# Editing an antibody Fv against an ArnR1-like winged helix-turn-helix protein

Target sequence: MGTDIHAARRGLLKFIAKQGGSIPMRELHTHSLVFYQAGHQAFSQIMEGLVADALVAFDEGVFLLTDKGRAALDREEGEER

Starting antibody Fv: VH: QVQLQHSGGGLEQPGGSLRISCAASGFTVRDYAMSWVRQAPGKGLQWVSTIRVIAGRTHYADSVRGRFTVSRDTSKNMVYLQMNSLRVEDTALYYCVKHQFPREFWGQGTLVTVSS VL: DIQMTQSPATLSVSPGETVTLSCRASQSVDDRLAWYRHKAGQAPMILVSGLFGRLSGAPARFSGSGYGTEFTLTITSLQSEDFAVYYCLQFGQYPYTFGQGTKVEVK

Backbone model:
Amino acid sequence: MGTDIHAARRGLLKFIAKQGGSIPMRELHTHSLVFYQAGHQAFSQIMEGLVADALVAFDEGVFLLTDKGRAALDREEGEER
Amino acid sequence: QVQLQHSGGGLEQPGGSLRISCAASGFTVRDYAMSWVRQAPGKGLQWVSTIRVIAGRTHYADSVRGRFTVSRDTSKNMVYLQMNSLRVEDTALYYCVKHQFPREFWGQGTLVTVSS
Amino acid sequence: DIQMTQSPATLSVSPGETVTLSCRASQSVDDRLAWYRHKAGQAPMILVSGLFGRLSGAPARFSGSGYGTEFTLTITSLQSEDFAVYYCLQFGQYPYTFGQGTKVEVK
Repeated sequence: MGTDIHAARRGLLKFIAKQGGSIPMRELHTHSLVFYQAGHQAFSQIMEGLVADALVAFDEGVFLLTDKGRAALDREEGEER
Repeated sequence: QVQLQHSGGGLEQPGGSLRISCAASGFTVRDYAMSWVRQAPGKGLQWVSTIRVIAGRTHYADSVRGRFTVSRDTSKNMVYLQMNSLRVEDTALYYCVKHQFPREFWGQGTLVTVSS
Repeated sequence: DIQMTQSPATLSVSPGETVTLSCRASQSVDDRLAWYRHKAGQAPMILVSGLFGRLSGAPARFSGSGYGTEFTLTITSLQSEDFAVYYCLQFGQYPYTFGQGTKVEVK
């Protein structure tokens, strides 16, 4: 019954893309909690990792999908085919 | 490993100019907001400037706006602070800061002294 | 600009004590408030962000509280490395501004 961190990480990255590449942190945090049961601690760890990998940028309370993050999503979709 | 190496500090005259630098390793400077924070002798911390990720937008403390310019050079992986029209009150230890949400990484600082 | 006022200016305490530091903003910054510890001879260390509480790299003895204009940092069971200067920073609007600092010193 624990949070599947890998599924949540992939899901949050995809959701940022779905929102046009930009989302306020509070909205993403709410999505994380509702859809992945990833509360404050898990959400912070996931987003810290995405930012450290340069897949996501954080600027003035907004998470932004980077070119590297978009490329990572495109590669994953290609491999699933 | 994130490393922020300072250079360019030193002694200048009031009205002079100086560029201080922050060399980054272990990450690409373009991917993170970067800030300069300073501490004058015997004083507290003062935020000086930030260069944002998106569009490289820049922001400045009132006391330095129009005199200081923050910039980055992605090819050299450097952050710069160009300080013009220096004043004695600009004397401080200047820190380069990488913002890696939710964490920050701080350099050890470079000393700028402005005196006649 | 938003002024940040910290109190007390100096706090003399013994190791093992629990202390509370205060920070007041001249106008609301919502939860956009961070606390830093600055030990002599070292770079400042961020401890608490209002958005996510205690950061993963900060010791568990640090906790932050507040919203709007009134904020506190609580340090339980002070350790030797906690005798330092503490700053609050508002990042709700530019220009970002630090408080003047609270010095926590050994009694």

The target is an ArnR1-like winged helix-turn-helix domain-containing protein from a Deltaproteobacteria bacterium. Binder residues carry the label VH or VL, and unlabelled residues belong to the target. Numbering is sequential along each chain and follows no antibody scheme.

The site centres on a hydrophobic patch, where helical M25 and M47 meet F58 and F63 from the strands. VH F101 rests on this patch, while VL L51 and VL F52 also lean on M25. Salt bridges join VH R103 to E48, VH R52 to D59 and E60, and VL D31 to R26.

Each trial edits the best design so far, called the incumbent, and is compared with it. All structures and outcomes here are computed predictions, untested by experiment.

## The hydrophobic patch and its neighbours

Trial 1 combines VH Y32->F, VH P102->G, VL L51->I and VL Y96->F. In the incumbent, VH Y32 lies against V51 and hydrogen-bonds to the backbone of V51 and A52. VH P102 contacts E48, VL L51 contacts M25, and VL Y96 grazes E60. The variant's predicted affinity sinks below the incumbent's. No reliable pose emerges, so its contacts are unknown. Losing the VH Y32 hydroxyl or loosening CDR-H3 with glycine could be responsible, but the edits cannot be separated.

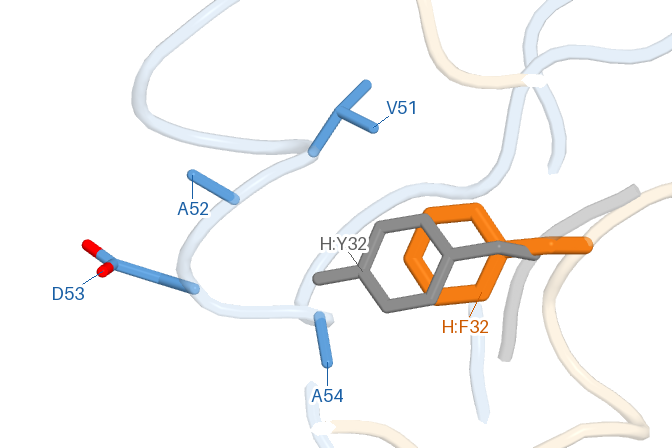
VH Y32->F is shown beside V51, A52, D53 and A54, with the old side chain gray, the new one orange and target residues blue. Only one of the repeated predictions is pictured each time, with dashes for its possible hydrogen bonds; the text goes by what most predictions agree on, which may be fewer bonds.

Trial 2 makes the single edit VH F101->P, replacing the ring that touches M25, M47, F58 and F63. When binding is modelled, the edit hurts it badly. The variant cannot be placed with confidence. Proline probably covers too little of the patch, and its constrained backbone may also distort the loop.

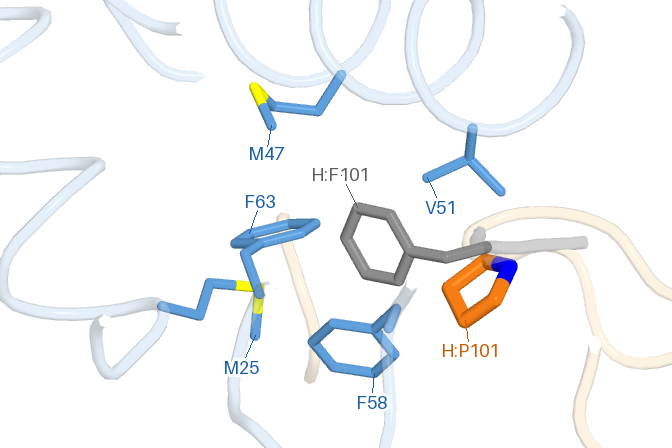
VH F101->P is overlaid on the earlier design's pose, among M25, M47, V51, F58 and F63.

Trial 3 brings together VH Y32->T, VH F101->D, VL R32->Y and VL Y94->L. The two VH residues hold the V51 and A52 backbone and the patch, respectively. VL R32 brushes E60 and G61, and VL Y94 hydrogen-bonds to E60. With the binder so modified, its expected affinity falls steeply, and no dependable pose is found. Burying aspartate against nonpolar side chains is a plausible cost, though the other edits may contribute.

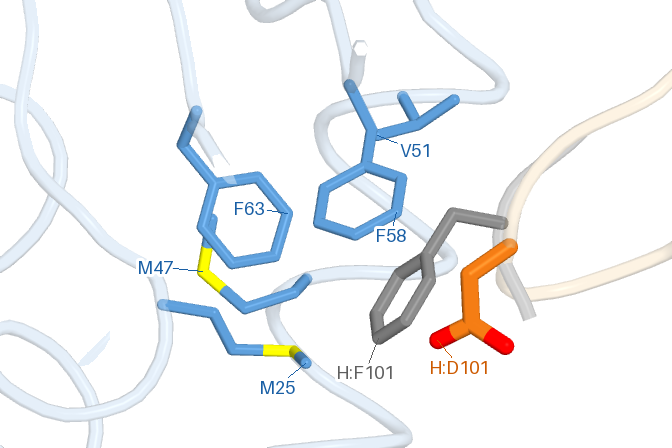
VH F101->D is overlaid on the earlier design's pose, facing M25, M47, V51, F58 and F63.

Trial 4 changes only the ring on the patch, through VH F101->M. When this edit is introduced, the complex is predicted to be weaker, and its geometry is uncertain. The penalty is smaller than with proline. Methionine is hydrophobic and fairly long, but it probably cannot match the way a flat, rigid ring fits against F58 and F63.

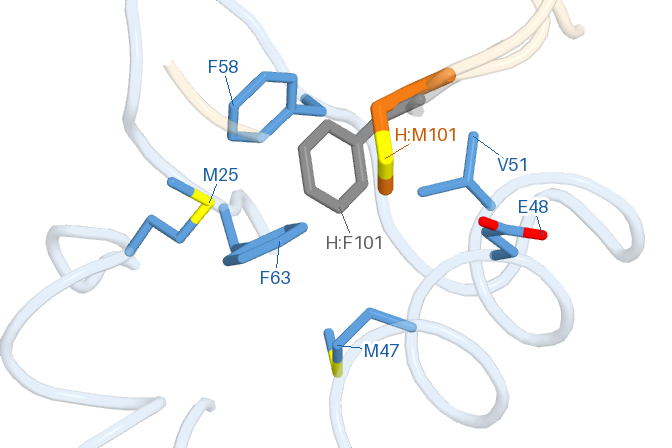
VH F101->M is shown with M25, M47, E48, V51, F58 and F63.

Trial 5 introduces VH I54->V, VH F101->L, VL F52->M and VL Y94->P. Beforehand, VH I54 touches L64, VH F101 covers the patch, VL F52 meets M25 and F43, and VL Y94 bonds to E60. Upon these edits, the complex is expected to form far less readily. There is no trustworthy pose to inspect. All the replacements are nonpolar, which suggests that hydrophobicity is insufficient without suitable size and shape.

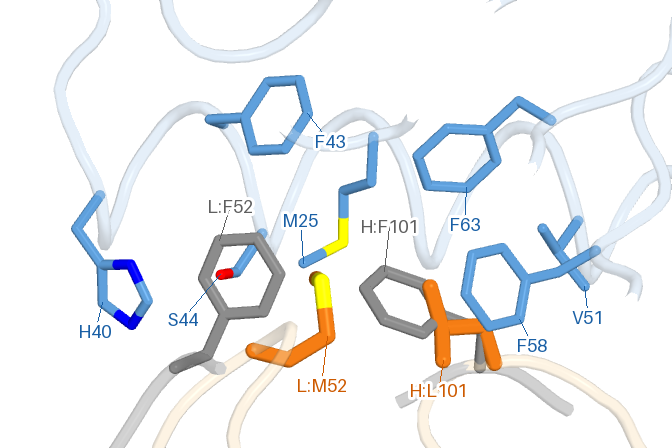
VH F101->L and VL F52->M are shown near M25, F43, V51, F58 and F63.

## Around E48 and the E60 loop

Trial 6 makes VH R103->F, replacing an arginine that lies along E48 and forms a salt bridge with it. The variant's computed affinity sinks far below that of the incumbent, which is still the starting design. Its pose is unresolved, but the likely reason is simple: phenylalanine offers the carboxylate neither a positive charge nor a hydrogen bond.

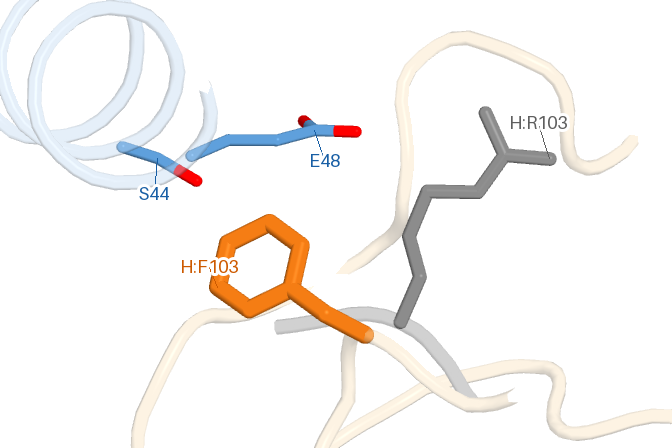
VH R103->F is overlaid on the earlier design's pose, beside S44 and E48.

Trial 7 makes VL R32->N, replacing an arginine in glancing contact with E60 and G61. In the modelled complex, the edit helps binding greatly, and the variant becomes the incumbent.

The asparagine itself only skims M25, F58 and G61, but the pose shifts. VH D31 gains a salt bridge with K68, VH I54 reaches T66, and VL L51 reaches H29. In exchange, VH Y32 lets go of V51 and VH F101 leaves M47. The shorter side chain probably lets the Fv settle differently, so the benefit may arise far from the edit. An arginine near an acidic residue need not be a useful partner for it.

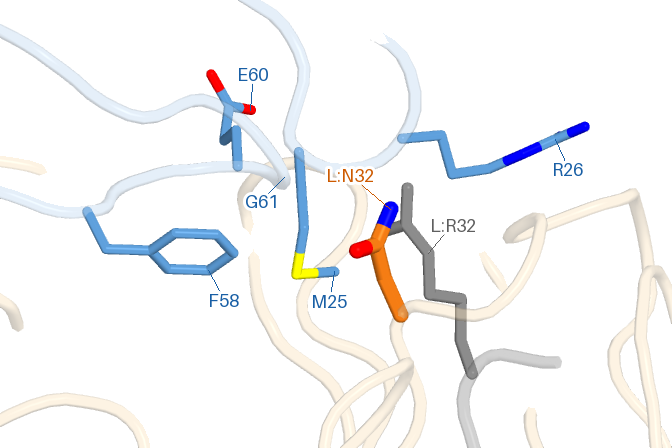
VL R32->N is shown with M25, R26, F58, E60 and G61.

Trial 8 combines VH Y32->W, VH P102->N, VL F52->M and VL G92->E. In the incumbent, VH Y32 bonds to the A52 backbone and VH P102 rests on E48. VL F52 contacts M25, S44 and F63, while VL G92 just reaches E60. Through these edits, the binder's predicted affinity falls sharply.

VH W32 now lies against V51 and F58, and VH N102 hydrogen-bonds to E48. VL M52 keeps only M25, and VL E92 finds no stable partner. The pose moves, giving VH R52 a salt bridge with E60 but breaking the one between VH D31 and K68. The new contacts apparently fail to repay those lost.

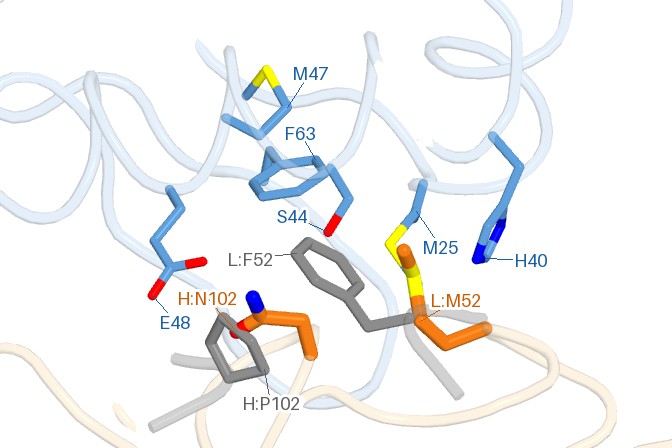
VL F52->M and VH P102->N are shown with M25, H40, S44, M47, E48 and F63.

Trial 9 combines VH A33->S, VL D30->S and VL G92->T. The first two positions have no lasting contact with the target, and VL G92 grazes E60. When the edits are introduced, the predicted complex is tighter, and all three pass into the new incumbent. Neither serine engages the target, and VL T92 still only grazes E60, so the contacts do not explain the gain.

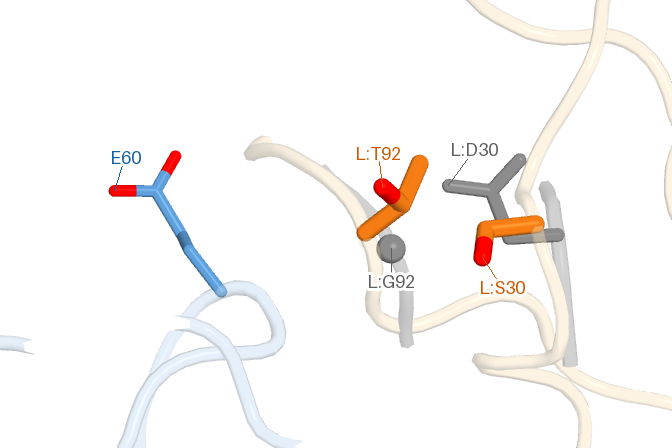
VL G92->T and VL D30->S are shown with E60.

## The helical contacts at A52, K68 and M25

Trial 10 makes VH Y32->S, replacing the tyrosine that hydrogen-bonds to the A52 backbone. Upon this edit, the complex is predicted to form much less readily. Serine makes no steady contact, and the pose shifts. VH R52 gains a salt bridge with E60, but VH D31 loses A54 and K68, and VH I54 loses T66. Both side chains carry a hydroxyl, so the likely difference is reach: the tyrosine ring carries it out to the target backbone.

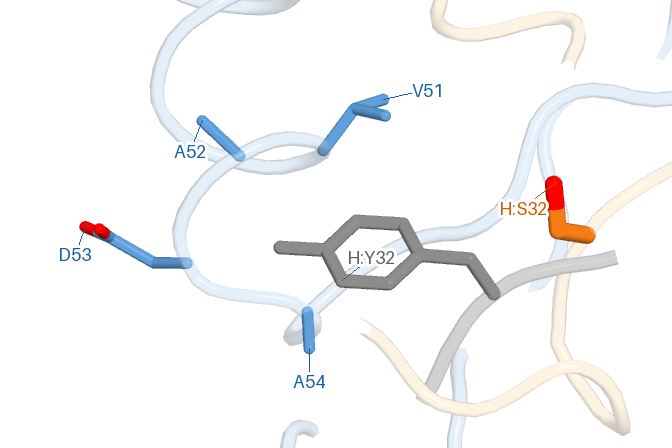
VH Y32->S is shown beside V51, A52, D53 and A54.

Trial 11 joins VH D31->L, VL L51->A and VL F91->H. VH D31 contacts A54 and pairs with K68. VL L51 touches M25 and H29, and its backbone bonds to H40. VL F91 rests on F58 and shares a backbone hydrogen bond with G61. The variant's expected affinity drops far below the incumbent's.

In a shifted pose, VH L31 merely brushes A54 and A57, VL A51 keeps only the H40 bond, and VL H91 disengages. Each position gives something up, so the loss cannot be assigned to any one edit.

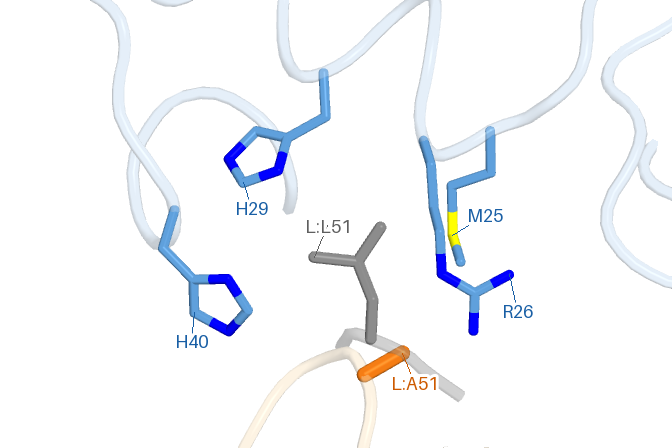
VL L51->A is shown with M25, R26, H29 and H40.

Trial 12 joins VH R30->S, VH R57->K, VL L33->V and VL L51->A. Of the old residues, only VL L51 steadily engages the target, at M25, H29 and H40. Evaluated together, the edits help predicted binding, and all four are carried forward.

VL A51 touches M25 and retains the backbone bond to H40, while the other three stay clear of the target. These contacts offer no evident cause for the gain. Alanine is at least tolerated here, which points suspicion in trial 11 toward VH D31->L or VL F91->H.

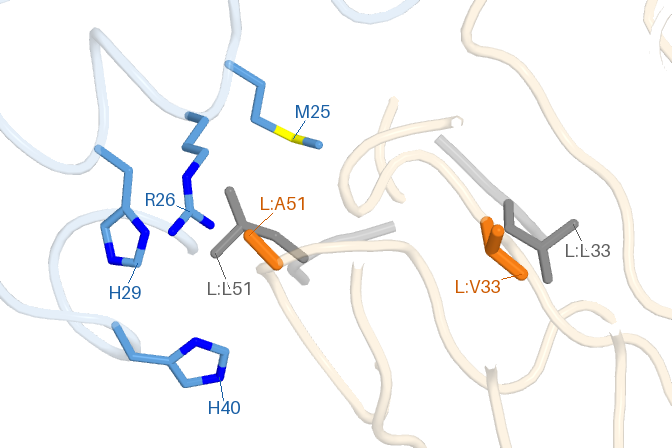
VL L51->A and VL L33->V are shown with M25, R26, H29 and H40.

## The strand and loop from A57 to G61

Trial 13 makes VH S33->I, at a serine that now lightly touches F58. With this modification, computed affinity falls. Isoleucine presses against D59, while VH V53 loses A57 and VH I54 loses T66. Since alanine and serine both fit here, the bulkier, branched side chain probably crowds the strand and displaces CDR-H2.

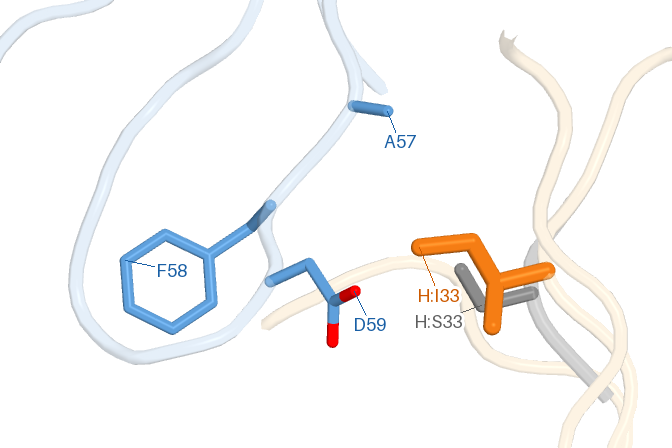
VH S33->I is shown beside A57, F58 and D59.

Trial 14 makes VL T92->Q, at a threonine on the fringe of E60. When the edit is introduced, the complex is predicted to be about as tight as before, and the incumbent stays. Glutamine also only skims E60, so its extra length seems to add nothing.

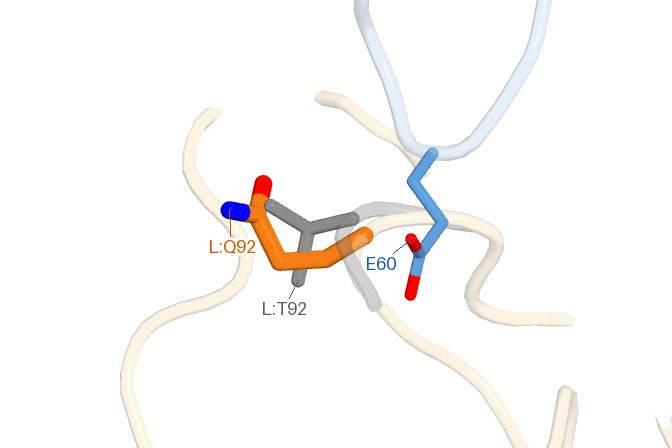
VL T92->Q is shown beside E60.

Trial 15 combines VL F91->H with two reversions, VL N32->R and VL T92->G. In the incumbent, VL F91 holds F58 and G61, VL N32 brushes M25 and G61, and VL T92 brushes E60. Upon these edits, the complex is expected to form less readily.

VL R32 grazes E60 and G61, and neither VL H91 nor VL G92 keeps a steady contact. VH Y32 regains V51, while VH I54 trades T66 for D59. Histidine's detachment echoes trial 11 and may be costly, but so may undoing the edit from trial 7.

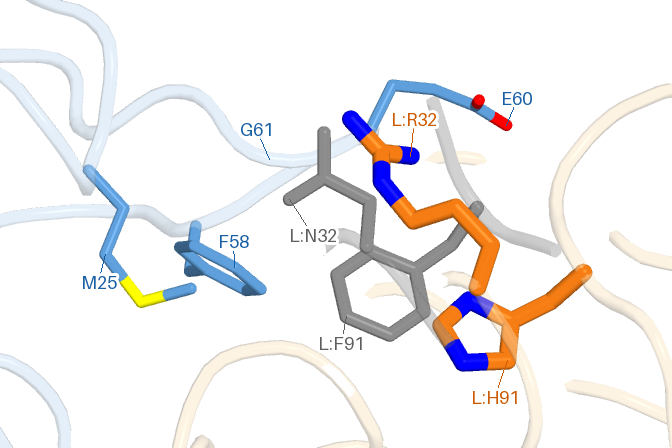
VL F91->H and VL N32->R are shown with M25, F58, E60 and G61.

## The whole interface

The best design is the incumbent from trial 12. It carries VH R30->S, VH A33->S, VH R57->K, VL D30->S, VL R32->N, VL L33->V, VL L51->A and VL G92->T. Its interface is modelled with confidence, and its predicted binding is far better than at the start.

Final sequence: VH: QVQLQHSGGGLEQPGGSLRISCAASGFTVSDYSMSWVRQAPGKGLQWVSTIRVIAGKTHYADSVRGRFTVSRDTSKNMVYLQMNSLRVEDTALYYCVKHQFPREFWGQGTLVTVSS VL: DIQMTQSPATLSVSPGETVTLSCRASQSVSDNVAWYRHKAGQAPMILVSGAFGRLSGAPARFSGSGYGTEFTLTITSLQSEDFAVYYCLQFTQYPYTFGQGTKVEVK

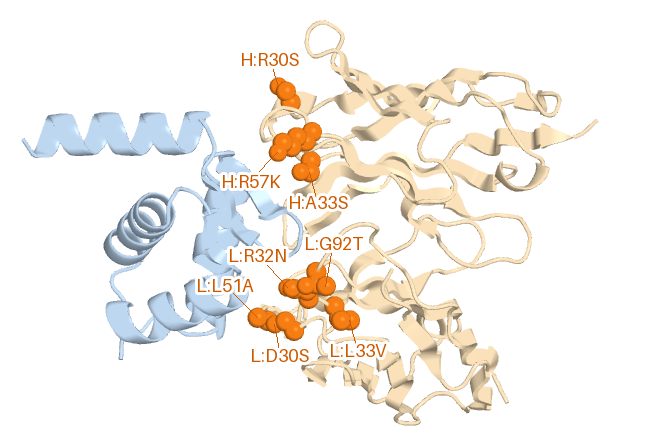
The final complex has the target in pale blue, the binder in pale orange, and side chains that differ from the start as orange spheres.

The predictions favor an aromatic centre against M25, M47, F58 and F63. The evidence is firmest for phenylalanine at VH 101, since VL F52 and VL F91 are edited only in combinations. Around that centre they favor specific polar partners: arginine at VH 103 for E48, tyrosine at VH 32 for the A52 backbone and, less certainly, aspartate at VH 31 for K68. The final model also pairs VH R52 with D59 and VL D31 with R26, both unedited, and sets VL Y94 and VL Y96 against E60.

Beside these anchors, the predictions favor modest size, with asparagine at VL 32 and a small residue at VH 33. VL 51 tolerates alanine, and VL 92 accepts threonine or glutamine. They argue against removing the central rings, leaving E48 without its positive partner, shortening VH Y32, or placing arginine at VL 32 or isoleucine at VH 33.